# Recognition of a probable limonene-1,2-epoxide hydrolase by a nanobody

Target, a probable bacterial limonene-1,2-epoxide hydrolase: MSTPIEIVTAFCATFPEDDGKAAIRRYFTPDTVWINEGISKTTGIEEAIAFLGRPNRSPSIAAVHFDILAIAADGNRVLTERLDRFVRADGSEIAAIRVMGIFEVEGDRIVAWRDYADVNAGRKITPDKR

Starting nanobody, numbered sequentially rather than by an antibody scheme: QVQLVETGGGLVQPGGSLRLSCAASGFIFRINAMGWARQVPGKGLEWVSYIGSEGEAKYQDSVKGRFTISRDNAKSTVYLQMNSLKPEDTAVYYCATYLFVLPLPDGFESWGQGTQVTVSS

Predicted complex (target, then binder):
Amino acid sequence: MSTPIEIVTAFCATFPEDDGKAAIRRYFTPDTVWINEGISKTTGIEEAIAFLGRPNRSPSIAAVHFDILAIAADGNRVLTERLDRFVRADGSEIAAIRVMGIFEVEGDRIVAWRDYADVNAGRKITPDKR
Amino acid sequence: QVQLVETGGGLVQPGGSLRLSCAASGFIFRINAMGWARQVPGKGLEWVSYIGSEGEAKYQDSVKGRFTISRDNAKSTVYLQMNSLKPEDTAVYYCATYLFVLPLPDGFESWGQGTQVTVSS
């Protein structure tokens, strides 16, 4: 039986595969709640895959890589500090966003995932912001 | 196929109001954040507002207190109520699904044809 930290580490490592869908199919349950705070909420595998697959049809994004900068557990809750890197098909980086995420693990599955990020970090409010 | 169709633009005097609508199809509307951006003459594309799937709204500083974004998930429609309009609000307004982590235009994953708003005496 993998520890909660091992489960989340493996989930993050799998995420670049099939635009995140491989990781969702492997680690989510039908009841898993995934929240991007202030942005989106999905319940279960089908909604999570639909979220990843649309409108992520943008030709700009080929994969998202989760670089874990720090990780800790409080029982079955796993806290991560990450750098989430969005990359093009040629491997060049579109953006890298600092994220704090909380996962809740039961057995070898993720039952909840909540990400917190500065929603302005990768956005320009005006073209000339310095 | 994703479709976003903006309506409700027009010519209005300063201080007036308009309500923009965006009808969406081809994706699960309720789980996606939706937003508005505008193409301002001479200034390029800038974001205006977005609304999360649970209704949390955010606004560019220049429109706070004057504009209100809302959504109706049953109708797959997002709205922008624009009050106290100024000549500086003159632009083509676009509705989009919004990937908040990327700069414009890359942050707009799918967007409509736009609707013209003109604020002039």
């Amino acid at each position: 039986m993998s520890t909660p930290i091992e489960i989340v580490t493996a989930f993050c490592a799998t995420f670049p595969e099939d635009d995140g869908k491989a990781a969702i199919r492997r680690y989510f349950t039908p009841d898993t709640v995934w929240i991007n705070e202030g942005i989106s909420k999905t319940t279960g595998i089908e909604e999570a895959i639909a979220f990843l697959g649309r409108p992520n049809r943008s030709p700009s994004i080929a994969a998202v890589h989760f670089d874990i900068l720090a990780i800790a557990a409080d029982g079955n809750r796993v806290l991560t500090e990450r750098l989430d890197r969005f990359v093009r098909a040629d491997g060049s980086e579109i953006a890298a966003i600092r994220v704090m995420g909380i996962f809740e693990v039961e057995g070898d599955r993720i039952v909840a995932w909540r990400d917190y990020a500065d929603v302005n970090a990768g956005r320009k409010i005006t073209p000339d912001k310095r | 196929q994703v479709q976003l169709v903006e309506t409700g633009g027009g010519l209005v005097q300063p201080g007036g109001s308009l309500r923009l609508s965006c009808a969406a199809s081809g994706f699960i509307f309720r789980i996606n954040a939706m937003g508005w951006a505008r193409q301002v003459p001479g200034k390029g594309l800038e974001w205006v507002s977005y609304i999360g799937s649970e209704g949390e709204a955010k606004y560019q500083d220049s429109v706070k207190g004057r504009f209100t974004i809302s959504r109706d998930n049953a109708k797959s429609t997002v709205y922008l109520q624009m009050n106290s309009l100024k000549p500086e609000d003159t632009a083509v307004y676009y509705c989009a699904t919004y990937l908040f982590v990327l700069p414009l235009p890359d942050g707009f994953e799918s967007w409509g044809q736009g609707t013209q708003v003109t604020v002039s005496s």

All structures and binding verdicts here come from computation, not from experiment.

## 1. F27->Y

Nanobody F27, in CDR1, only grazes target R54. With tyrosine there, the design is predicted to bind more weakly. Y27 rests on target P55, and the shifted nanobody gains contacts near the target's C-terminus. These do not explain the decline, and the starting design remains the incumbent, the best so far.

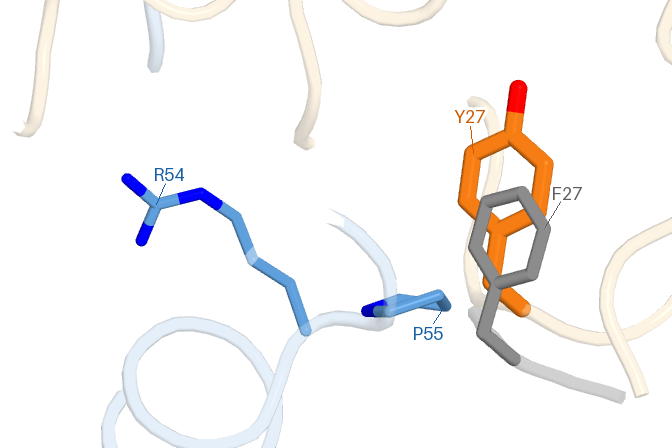
F27->Y beside target R54 and P55, with the old side chain gray, the new one orange and target residues blue. In every panel, a dashed line is a polar contact in that particular model; some don't hold up in repeat predictions, and the text doesn't count them.

## 2. Y50->K + G52->R

In CDR2, Y50 lies against target I39 and V119, while G52 brushes G38 and I39. Computed binding goes down sharply, and no reliable pose emerges. Losing an aromatic cover for hydrophobic residues could be responsible, as could crowding at the glycine.

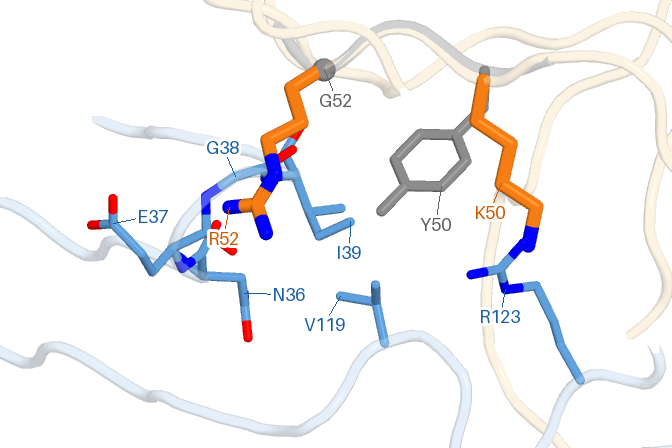
Y50->K + G52->R, laid onto the earlier pose, near target G38, I39 and V119.

## 3. S53->V

S53 of CDR2 pairs backbone to backbone with target I39 and hydrogen-bonds to the backbone of K41. The mutation is predicted to be very harmful. Valine merely touches target S40 and K41, and backbone pairing passes to nanobody I31 and A33. The serine hydroxyl probably helps hold CDR2 in register with this target strand.

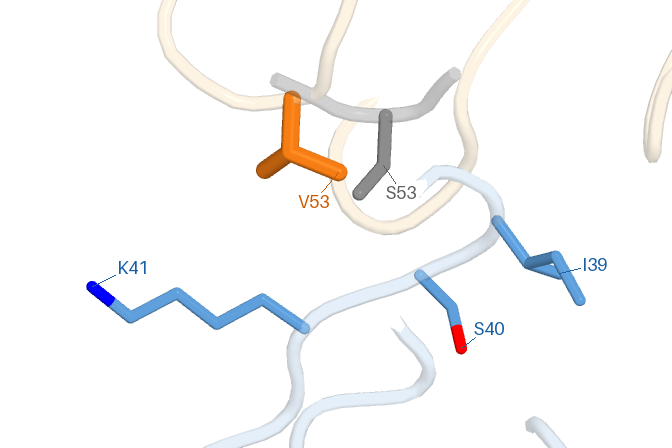
S53->V beside target I39, S40 and K41.

## 4. F27->Q + E56->N

F27 skims target R54, and E56 in CDR2 touches target G38 near the like-charged E37. This variant is far inferior by the score. It has no dependable pose, so any relief of charge repulsion is evidently insufficient, and neither mutation can be singled out.

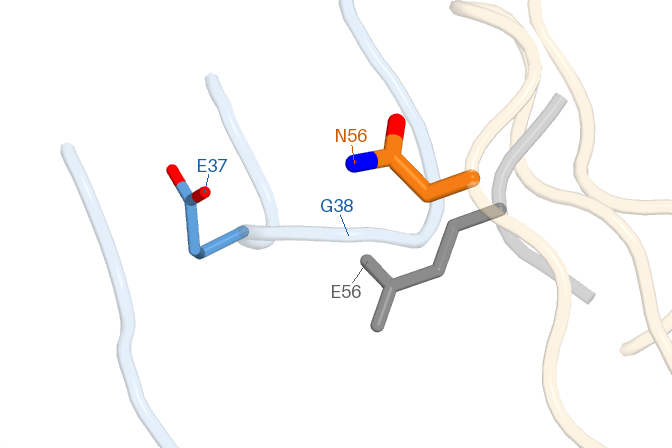
E56->N near target E37 and G38.

## 5. K58->R + E109->D

K58 in CDR2 has no lasting target contact, and E109 in CDR3 just reaches the target loop at P55, N56 and R57. The pair is predicted to bind more tightly and becomes the incumbent. R58 remains unengaged, but D109 forms a salt bridge with target R54, and nanobody L99 settles against R57 as the pose adjusts. The shorter acid may place its charge better, although it is not tested alone.

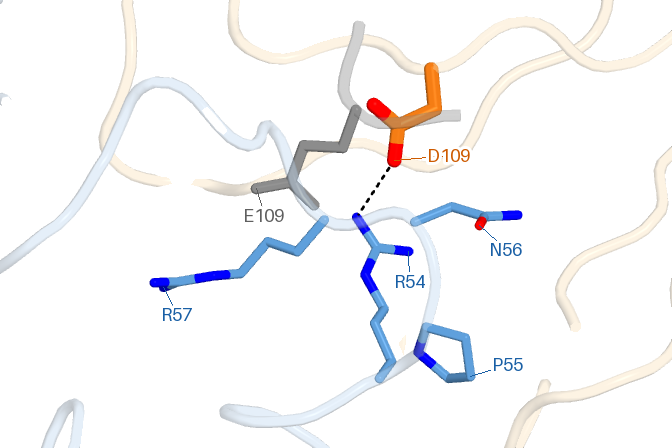
E109->D beside the target loop from R54 to R57.

## 6. P105->F

P105 in CDR3 makes no consistent contact with the target. Computed binding goes down with phenylalanine. The ring reaches target I61, F86, I94 and A95, but the nanobody moves, separating its V2 from target N56 and its L99 from R57. Proline may support a loop shape worth more than the added packing.

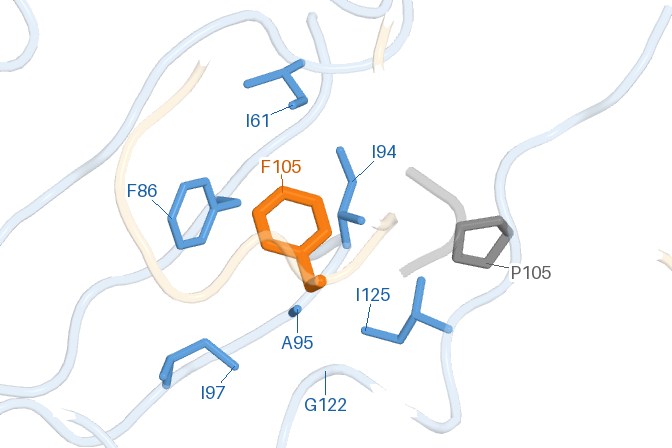
P105->F, with the old binder laid onto the new pose, near target I61, F86, I94 and A95.

## 7. E56->I + L104->R

E56 touches target G38, whereas L104 in CDR3 has no stable partner. The result is inferior by the score. I56 still meets G38 and R104 reaches target K124, but nanobody I31, Y98 and L99 lose contacts with E47, I39 and R57, respectively. The shift seems to trade central packing for peripheral contacts.

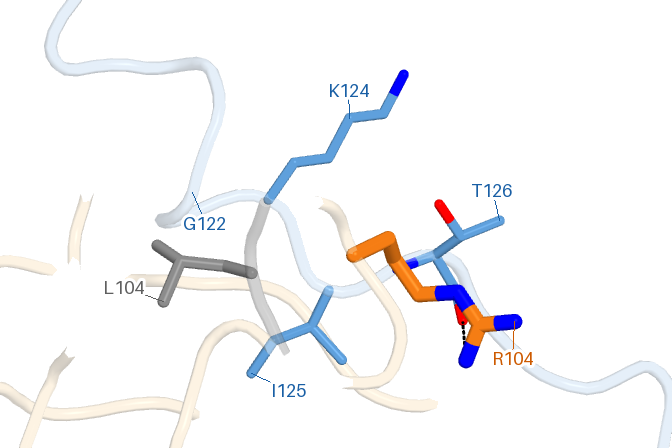
L104->R near target K124 and I125.

## 8. R30->Y + D109->R

R30 in CDR1 forms a salt bridge with target E47, as D109 does with target R54. The variant is predicted to bind much more weakly. Y30 hydrogen-bonds to E47, and R109 to the backbone of target P55 and R57. Both salt bridges are gone, however, and hydrogen bonds appear to be poor substitutes for complementary charges here.

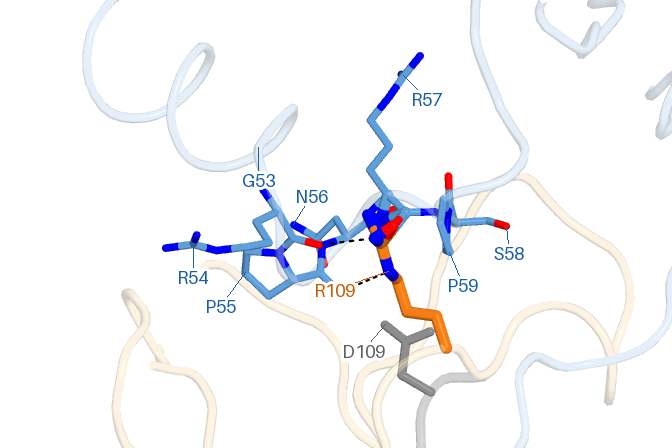
D109->R along the target loop from R54 to S58.

## 9. L104->T + G107->A

Neither of these CDR3 residues steadily touches the target. Together, the mutations are predicted to be harmful. T104 grazes target I94 and A107 stays free, while the nanobody gains contacts near the target's C-terminus and its I31 leaves E47. Altered loop conformation is a plausible cause.

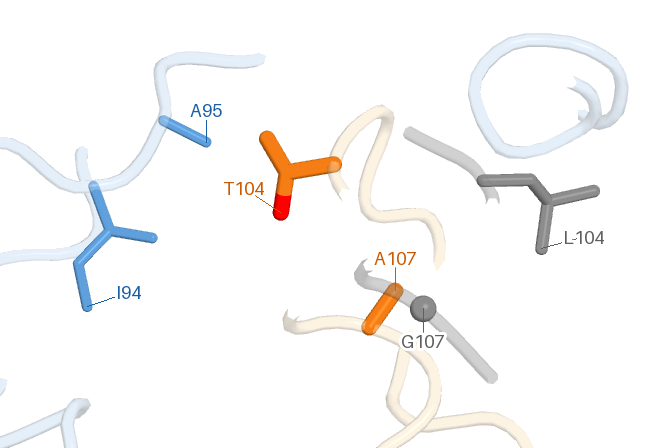
L104->T + G107->A, with the old binder laid onto the new pose, near target I94 and A95.

## 10. N32->Y

N32 in CDR1 lightly touches target I39, F51 and R54. Tyrosine is predicted to be harmless but no help, so the incumbent stays. Y32 hydrogen-bonds to the backbone of target A50 and F51 and lies against F51, R54 and P55. The loss of nanobody I31's contact with E47 and L99's with R57 may cancel these gains.

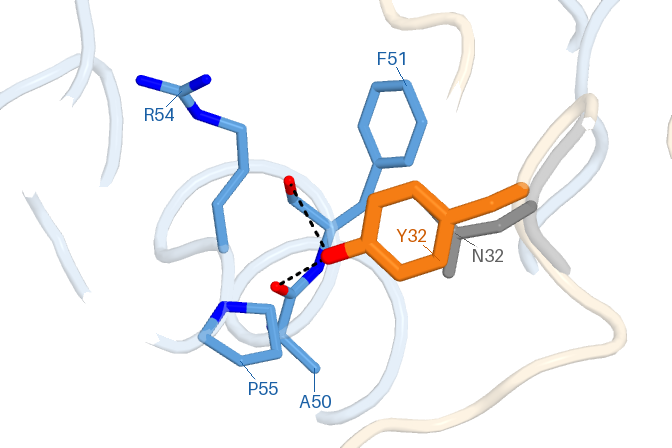
N32->Y beside target A50, F51, R54 and P55.

## 11. R30->G + P105->Y

R30 pairs with target E47, and P105 has no regular partner. Computed binding drops steeply, leaving no trustworthy pose. The variant removes a charged anchor and again replaces the proline with an aromatic residue, so both mutations may contribute.

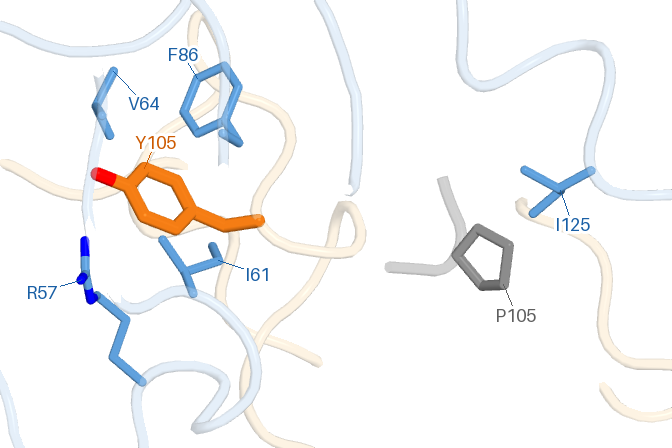
P105->Y, laid onto the earlier pose, near target R57, I61 and F86.

## 12. I31->S

I31 in CDR1 nestles among target T42, E47 and F51. By the score, serine is greatly inferior. S31 hydrogen-bonds to the backbone of target K41, and nanobody A33 pairs with I39, echoing the rearrangement in variant 3. The isoleucine's hydrophobic bulk probably seats CDR1 between the target's strand and helix.

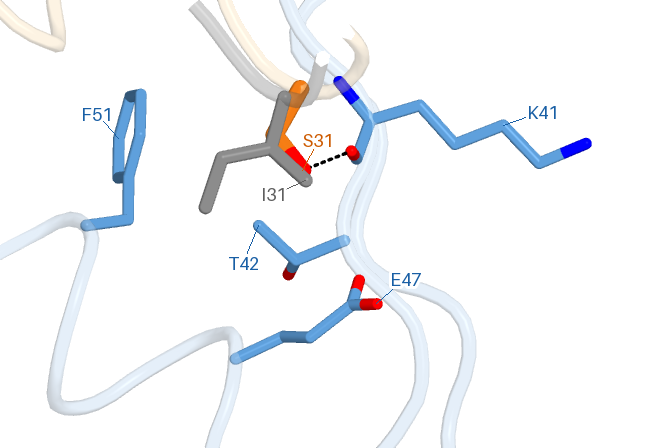
I31->S among target K41, T42, E47 and F51.

## 13. N32->Y + L99->R

N32 sits at the fringe of target I39, F51 and R54, while L99 in CDR3 leans on R54 and R57. Computed binding is essentially unchanged, and the incumbent stands. Y32 again engages target A50 and F51. R99 hydrogen-bonds to N56 and to the backbone of F51 and R54, but repulsion from the nearby R54 side chain may offset that benefit.

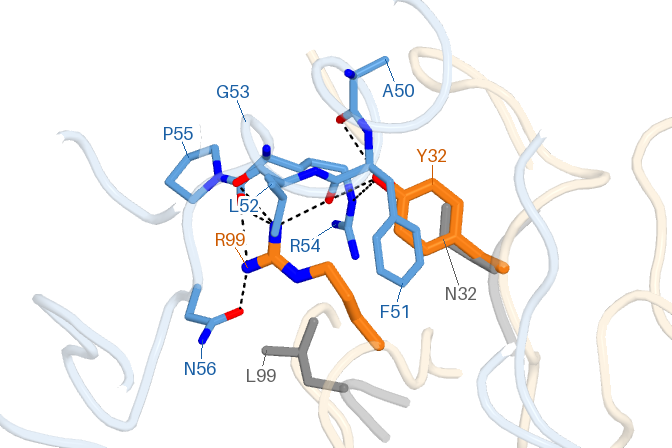
N32->Y + L99->R beside the target segment from A50 to N56.

## 14. F100->N

In the incumbent, F100 of CDR3 rests against target N36 and I39. Asparagine is predicted to be severely harmful. N100 ends up at target I61 in a shifted pose, suggesting that a small polar side chain cannot hold the ring's place.

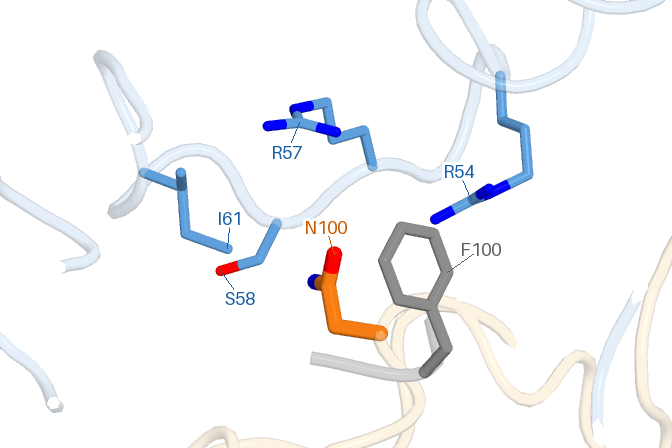
F100->N, with the old binder laid onto the new pose, near target R57, S58 and I61.

## 15. S53->D

S53 hydrogen-bonds with the target backbone at I39 and K41. With aspartate, the nanobody is predicted to bind far more weakly, and its placement is uncertain. Like valine, aspartate is larger than serine and lacks a hydroxyl donor, which this site appears to need.

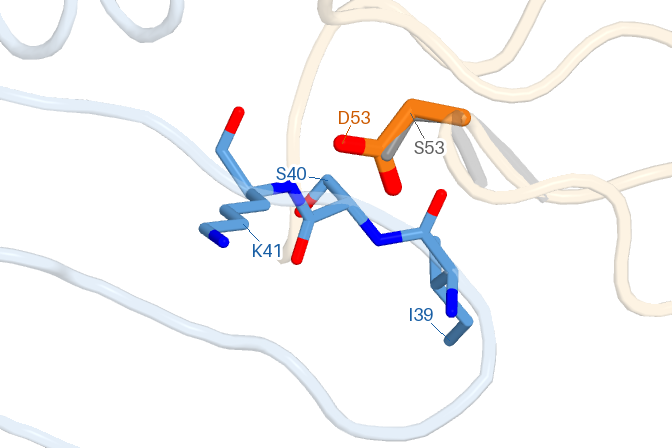
S53->D, laid onto the earlier pose, beside target I39, S40 and K41.

## 16. F100->I + V101->M

F100 contacts target N36 and I39, and its CDR3 neighbor V101 contacts F86. Computed binding goes down. I100 meets target I39 and V119, but M101 scarcely reaches I97, and the shift breaks a salt bridge between nanobody E54 and target K41, along with contacts to N56 and R57. Hydrophobicity alone seems insufficient here, and shape probably matters too.

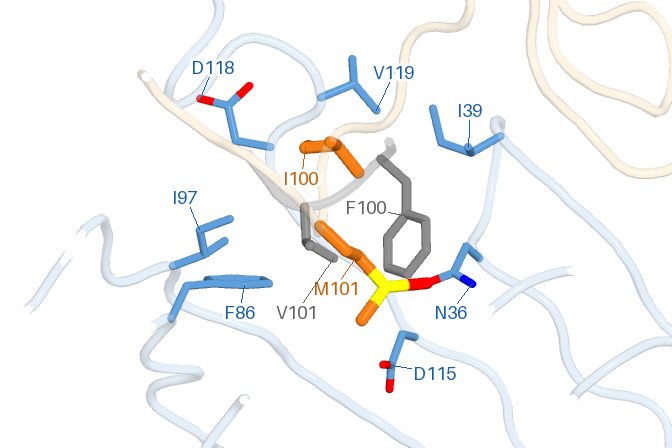
F100->I + V101->M near target N36, I39, F86, I97 and V119.

## 17. V101->F

V101 lies against target F86. Phenylalanine is predicted to be helpful, and this variant becomes the incumbent. F101 packs among target N36, I39, D115, Y116, A117 and V119. As the pose adjusts, nanobody F100 reaches W34, L99 meets F51 and F27 rests on R54. The ring likely fills space that valine leaves empty.

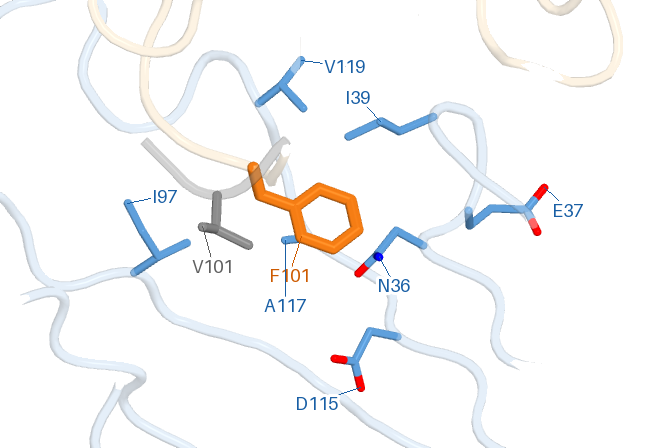
V101->F among target N36, I39, D115, A117 and V119.

## What the target favors

The best design carries K58->R + E109->D + V101->F. It has a confidently modelled interface and is predicted to bind much more tightly than the starting nanobody.

Final sequence: QVQLVETGGGLVQPGGSLRLSCAASGFIFRINAMGWARQVPGKGLEWVSYIGSEGEARYQDSVKGRFTISRDNAKSTVYLQMNSLKPEDTAVYYCATYLFFLPLPDGFDSWGQGTQVTVSS

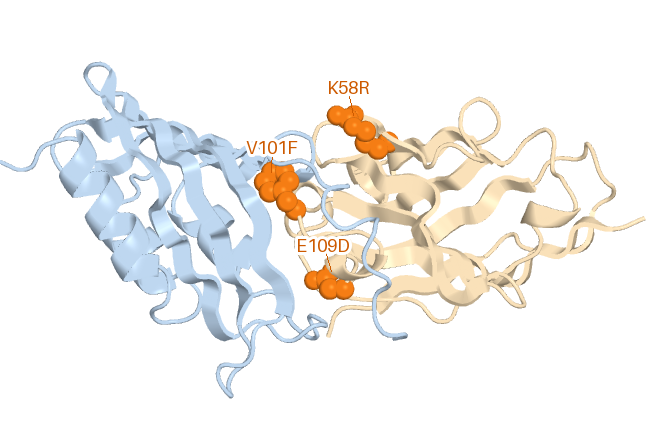
The final complex, with the target pale blue, the nanobody pale orange and the mutated side chains as orange spheres.

The predictions favor a hydrophobic center with aromatic residues at nanobody positions 100 and 101. F100 covers target W34, F51 and F86, while F101 fills the space beside I39, A117 and V119. Nanobody Y50 also covers I39 and V119, and I31 supplies aliphatic bulk against T42, E47 and F51.

Around this center, the models prefer a small hydroxyl-bearing residue at nanobody position 53, facing the target backbone at I39 and K41. They also favor complementary charges, with R30 opposite target E47 and D109 opposite target R54, although the evidence for both comes from paired mutations.

Positions 32 and 99 appear to tolerate the larger residues tried, without benefit. The predictions argue against small polar residues at 31 or 100, valine or aspartate at 53, tyrosine at 27, and the changes tried at CDR3 positions 104, 105 and 107, even though those residues make little contact. New contacts seem to pay only when the main anchors stay seated.